# Fitting a minibinder to a bacterial branching enzyme

A proline in a loop of the target, a bacterial 1,4-alpha-glucan branching enzyme, was the landmark of this binding site. In the starting design, a minibinder of 68 residues, an arginine, a histidine, a phenylalanine and a tyrosine gathered around its ring. Everything said here about structure and binding comes from computed predictions, not from measurement.

Target sequence: MTSLSKKTKDHEEIKNWAEQRDGKPAQVANTSAKKETGILRIDFPPYDPEKLEEISWDDFFKKFDAENLVFLYQDETSEGGTSYFNKFIYEEDDE

Starting binder sequence: SRERRLMLRLLRIFIGRLRRMKRKGASKETIRRFHNLAIMILGDSFDDPEDYDYAAKRAFAVYEEAQR

Predicted starting complex, target first:
Amino acid sequence: MTSLSKKTKDHEEIKNWAEQRDGKPAQVANTSAKKETGILRIDFPPYDPEKLEEISWDDFFKKFDAENLVFLYQDETSEGGTSYFNKFIYEEDDE
Amino acid sequence: SRERRLMLRLLRIFIGRLRRMKRKGASKETIRRFHNLAIMILGDSFDDPEDYDYAAKRAFAVYEEAQR
């Protein structure tokens, strides 16, 4: 059985996938100049508040749309367990 | 595969450090912060879903041992 990753821009799909895994919307904590700009992440337990700043889903999806991102993810591992694999891809790099 | 071999090497480094930190009496917070850094690096370094899930699961198991 081959693992099957999926791609989506649907906000509800992303939110549901993350929350089923106790994931929280986050961004990498800004250590440089621009505080409003961060790399989007989903923060899973054990949570990492030092490196990942929790933000609202509204702010998360505002940035997701503004950056023209696509969410690449997987529901199950090839063995049928829960997968946590996810990536944020720029749509122009989505091939 | 070359990518899988690199992942396994990096995973061994992370696991070894987690166990060493436990042996040397590092705090649960320090161990958690290192584990979280390791997971971020694995996620950013490798694109194969099966390799990532394997490595993350393995690292988390060692992390749990280190937190007992």

The binder met the target with its second and third helices and the loop joining them. Both helices touched the proline, target P46. Helix 2 also faced target R41 and residues 47 to 52, the connecting loop met target K87, and helix 3 reached target Q74, T77, S78 and residues 83 to 85.

## The connecting loop and its flanking helices

The first variant, E50Y, made predicted binding far weaker than that of the starting design. Near the beginning of helix 3, the binder's glutamate had formed hydrogen bonds with target Q74 and S78, including the S78 backbone. With tyrosine, the binder could not be placed reliably. A bulky ring may have been a poor substitute for a carboxylate among these polar groups.

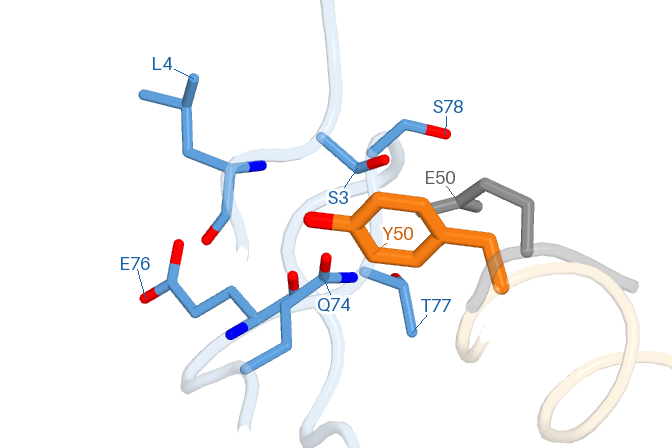
E50Y laid onto the earlier design's pose near target Q74, T77 and S78, with the old side chain in gray, the new one in orange and target residues in blue. Throughout, dashed lines are the polar contacts of just the one model drawn; only those that persist from model to model count as bonds in the text.

Predicted binding also fell steeply with F46E, in the connecting loop. Binder F46 had bonded to target K87 through its backbone, which glutamate could in principle do too, yet no dependable complex emerged. That contact did not explain the loss, though the ring may have helped to shape the binder's loop.

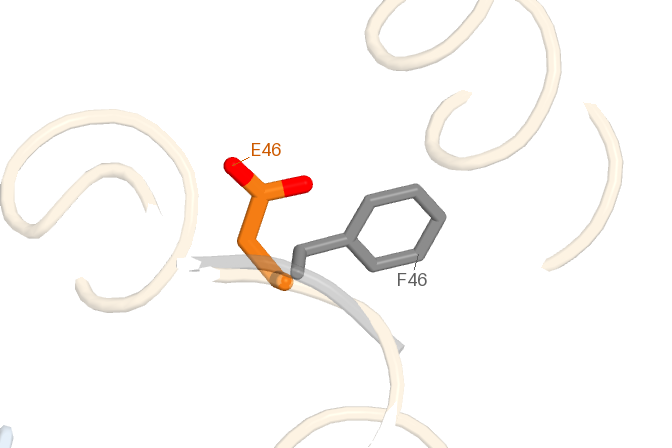
F46E, with no target residue close enough to be drawn.

Together, T30E in helix 2 and A56Y in helix 3 gave far stronger predicted binding, and this variant became the running best. Position 30 had no stable contact with the target before or after, whereas the new tyrosine rested against target Y84, which alanine had not reached. Elsewhere, binder N36 lost its hydrogen bond to the target P46 backbone, binder L37 left target K51, and binder D44 lost its salt bridge to target R41. The aromatic contact was a plausible benefit, but neither change was tested alone.

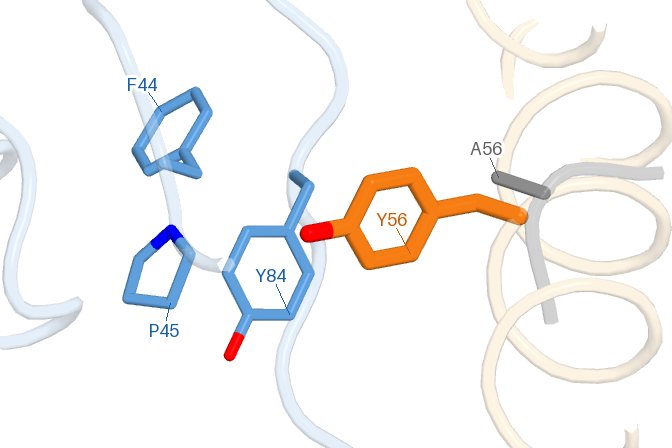
A56Y beside target F44, P45 and Y84.

Against this new running best, M40N left predicted binding much weaker. The methionine in helix 2 had lain against target K51, while asparagine only grazed target D48 and K51. A new hydrogen bond from binder D53 to the target F85 backbone did not compensate. A long, nonpolar side chain probably suited the lysine's hydrocarbon stem better than a short amide did.

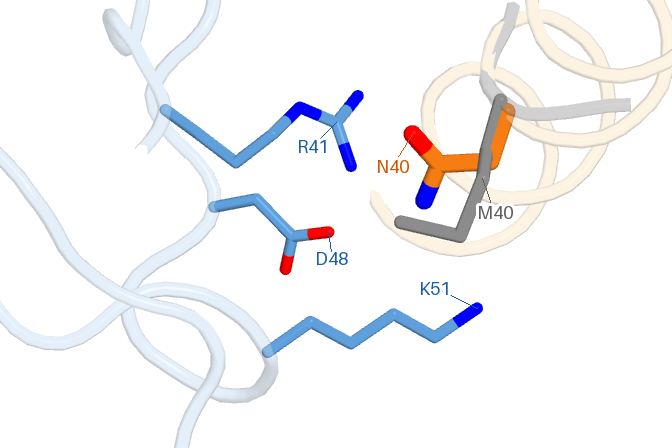
M40N among target R41, D48 and K51.

## Helix 3 and the target loop from Q74 to F85

Pairing R33K with D53G weakened predicted binding greatly. Binder R33, in helix 2, had formed a salt bridge with target E50. Binder D53, in helix 3, had nestled against target T77 and S83, with hydrogen bonds to S83 and the Y84 backbone. The variant's position on the target was uncertain. Lysine kept the positive charge while glycine removed a well-connected side chain, so D53G was the likelier cause, although the pair could not establish that.

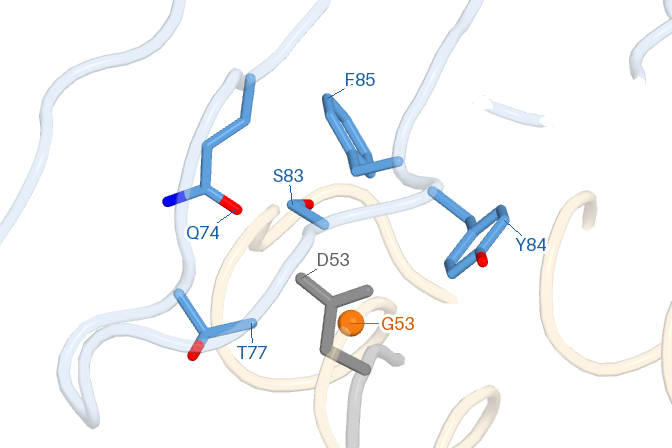
D53G facing target Q74, T77, S83, Y84 and F85.

With E50M, predicted binding was again far weaker, and the complex could not be modelled with confidence. In the running best, binder E50 had touched target S78 and formed a hydrogen bond with it. Methionine is flexible and similar in length to glutamate, so this result and E50Y together pointed more toward the missing carboxylate than toward bulk alone.

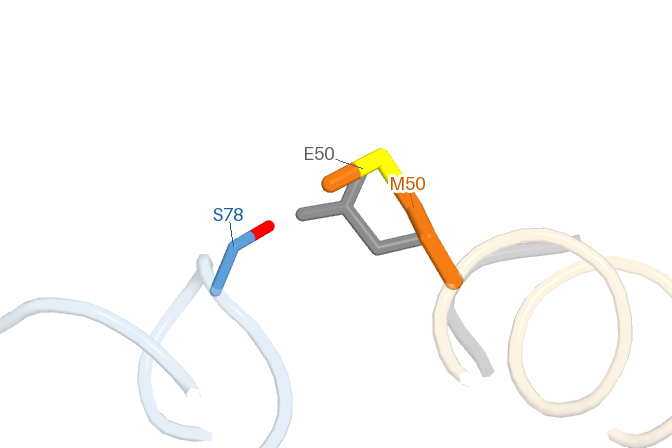
E50M next to target S78.

Changing the neighbouring binder residue, P49M, brought a large drop in predicted binding. The proline had sat against target Q74 and F85, and the methionine variant found no trustworthy placement. Proline often suits the start of a helix, so it may have supplied both a compact contact surface and a firm beginning for helix 3.

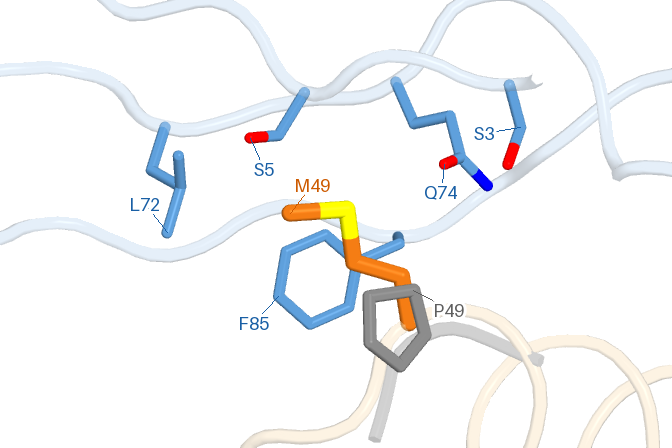
P49M near target S5, L72, Q74 and F85.

The double change D53Q and Y56M was predicted to bind much more weakly. It replaced both the aspartate bonded to target S83 and the Y84 backbone and the ring lying against Y84. The resulting model was too uncertain to show new contacts, and either change could have been responsible.

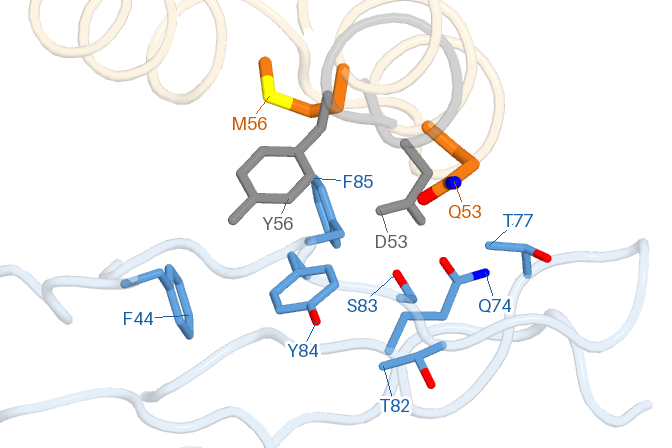
D53Q and Y56M opposite target F44, T77, S83, Y84 and F85.

On its own, D53H made predicted binding far weaker as well. No clear binding arrangement replaced the aspartate's contacts with target T77, S83 and Y84. Histidine can form hydrogen bonds, but it is larger and usually neutral, which suggested that this target loop preferred a small, charged acceptor.

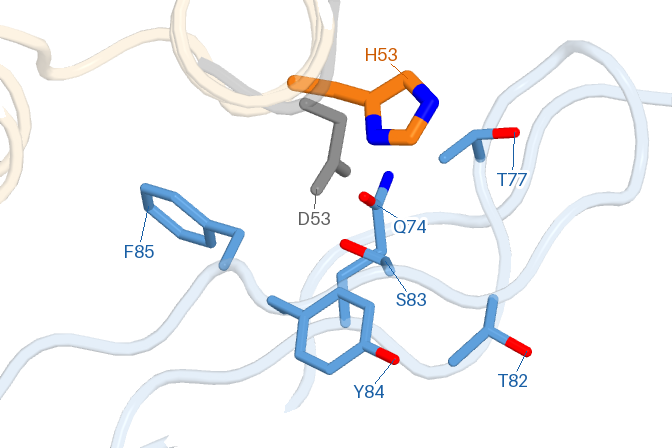
D53H alongside target Q74, T77, S83 and Y84.

One helical turn further along, K57G produced much stronger predicted binding and was carried forward. The lysine had only brushed target T77, G81 and T82, and glycine made no lasting contact. Binder D44 regained its salt bridge to target R41, and binder D53 gained a hydrogen bond to target Q74 while losing its close fit against S83. Binder E50 also lost its contacts with target S78. Removing a long side chain with little to hold may have let the helix settle differently, a reminder to look beyond the changed position.

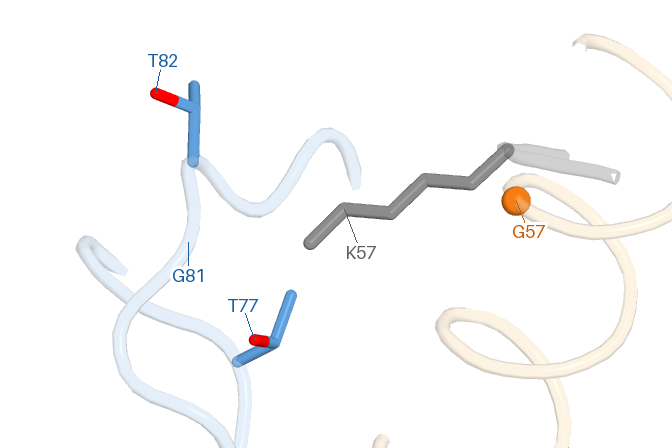
K57G near target T77, G81 and T82.

## The target's strands and proline loop

At the end of helix 2, G43Y strengthened predicted binding and joined the running best. Glycine had offered only a backbone hydrogen bond to target K87. Tyrosine kept that bond, lay against target R41, N86 and K87, and formed hydrogen bonds with both the side chain and the backbone of N86. Binder D53 also regained its fit against target S83. The ring appeared to fill unused space over the strands, where its mix of flat surface and polarity was a reasonable match.

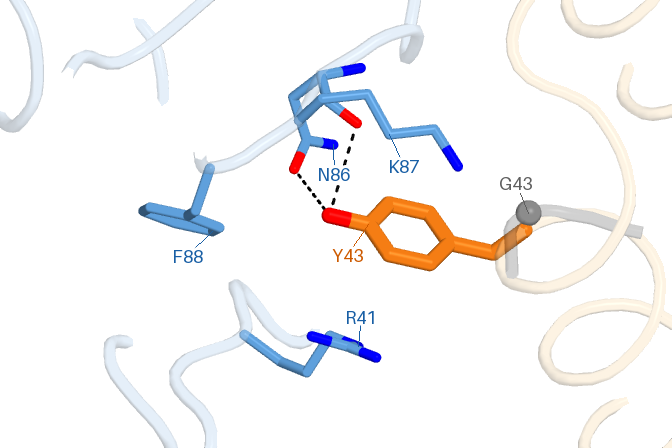
G43Y against target R41, N86, K87 and F88.

Predicted binding became far weaker with Y63V, late in helix 3. The tyrosine had been part of the group around target P46, and with valine the binder had no well-defined placement. Aromatic faces pair well with proline rings. Valine was probably too short to reach, and its branched shape is also less favorable in a helix.

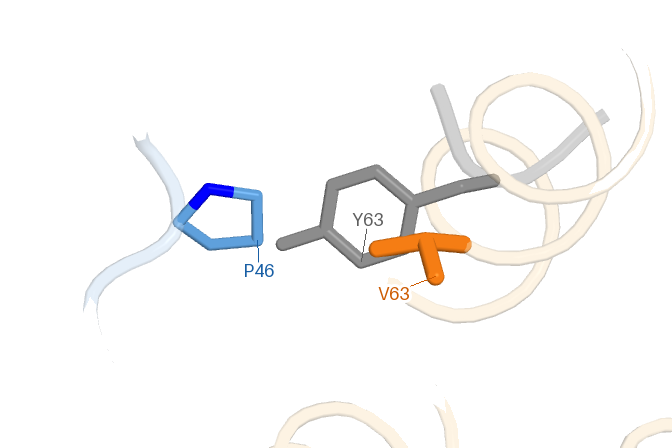
Y63V beside target P46.

R33M left predicted binding about the same, so the running best kept its arginine. By this stage binder R33 touched target E50 without a salt bridge, and methionine preserved that contact. Binder N36 gained a hydrogen bond to the target Y47 backbone. In this setting, position 33 did not seem to need a positive charge.

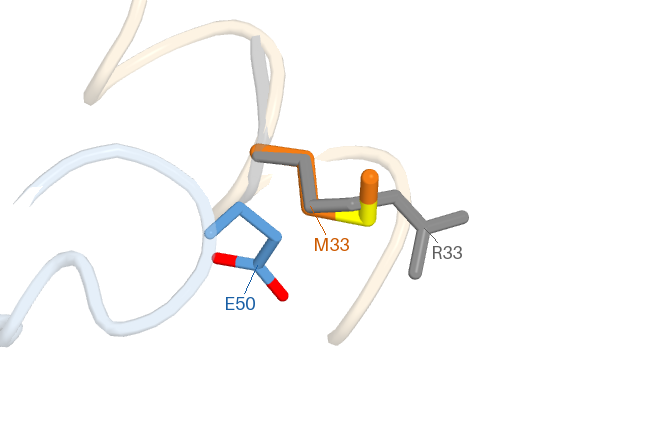
R33M next to target E50.

Y43H made little difference to predicted binding and was not adopted. Histidine retained the contact with target R41, the hydrogen bond to the N86 backbone and its own backbone bond to K87. It gave up the tyrosine's broader contact with target N86 and K87 and the bond to the N86 side chain, suggesting that the interactions shared by the two rings were enough.

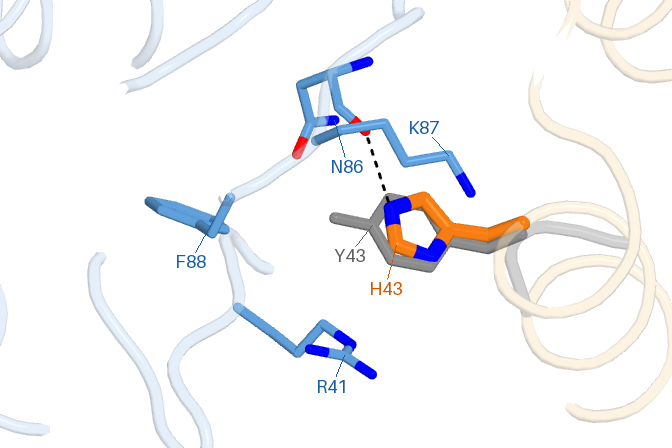
Y43H among target R41, N86, K87 and F88.

## Contacts on either side of the binder's turn

With F46L and Y56A combined, predicted binding was essentially unchanged, and the running best stood. Leucine kept the backbone hydrogen bond to target K87, while alanine lost the contact with target Y84. Binder E50 recovered its contacts with target S78, and binder D53 exchanged its hydrogen bond to target Q74 for one to the Y84 backbone. These shifts may have offset the missing ring. Either way, tyrosine at position 56 was dispensable in this combination, which cautioned against giving it all the credit for the earlier gain.

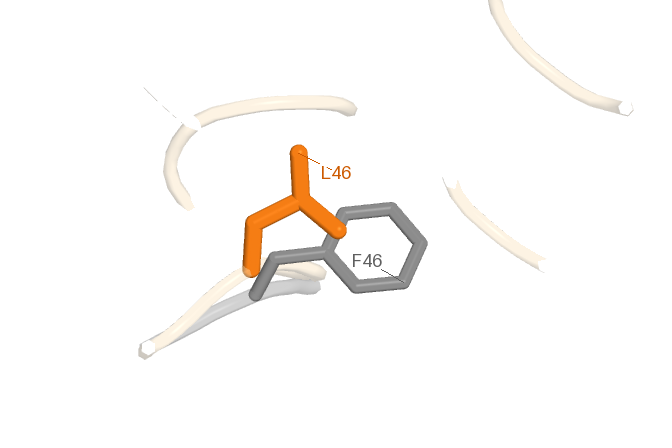
F46L, with no target residue near enough to appear.

D44L together with D53L led to much weaker predicted binding and no reliable model of the complex. Binder D44 had formed the salt bridge with target R41, and binder D53 had made hydrogen bonds to target Q74 and S83. Leucine resembles aspartate in shape but can make neither interaction with its side chain. The cost of D44L alone remained unknown.

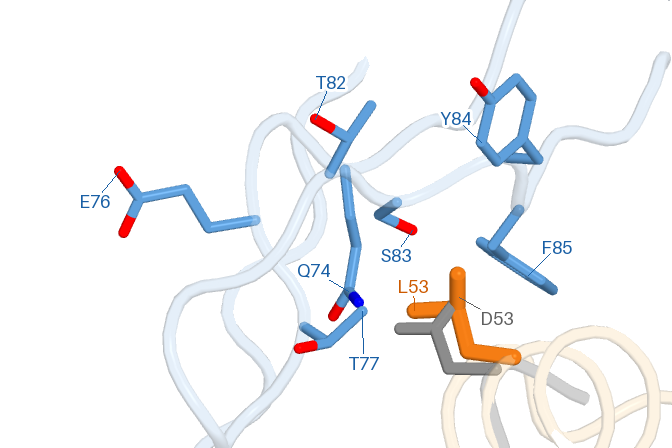
D53L laid onto the earlier design's pose near target Q74, T77, S83 and Y84.

## What the interface asked of a binder

The best design overall carried T30E, G43Y, A56Y and K57G, and its predicted binding was far stronger than that of the start.

Final binder sequence: SRERRLMLRLLRIFIGRLRRMKRKGASKEEIRRFHNLAIMILYDSFDDPEDYDYAYGRAFAVYEEAQR

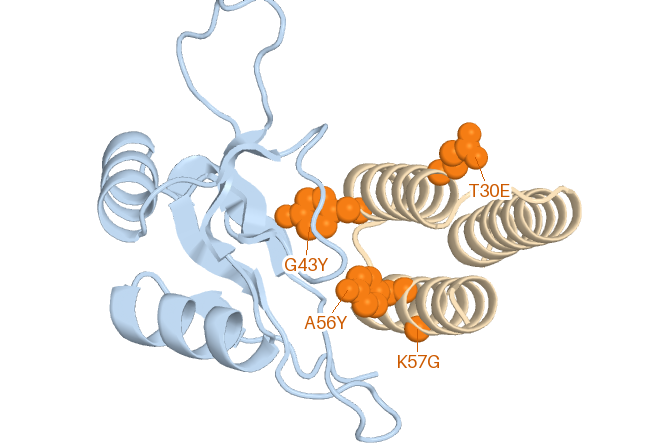
The whole final complex, with the target in pale blue, the binder in pale orange and side chains that differ from the start as orange spheres.

The predictions favored aromatic cover for target P46, provided by binder F60 and Y63 alongside R32 and H35, although only Y63 was tested. Over the target's strands they favored tyrosine or histidine at binder position 43, with binder D44 and D47 pairing with target R41 and K87. They also preferred a long, nonpolar side chain at binder position 40, proline at 49 and aspartate at 53. Glutamate was the safest residue tried at binder position 50, even though its contacts came and went, and glycine did better than lysine at 57.

There was latitude in the binder for methionine at 33, and for leucine at 46 paired with alanine at 56. The predictions argued against glutamate at 46, a short polar residue at 40, methionine at 49, tyrosine or methionine at 50, and shrinking the ring at 63 to valine. Every variant that replaced binder D53, alone or with another change, was predicted to bind far more weakly.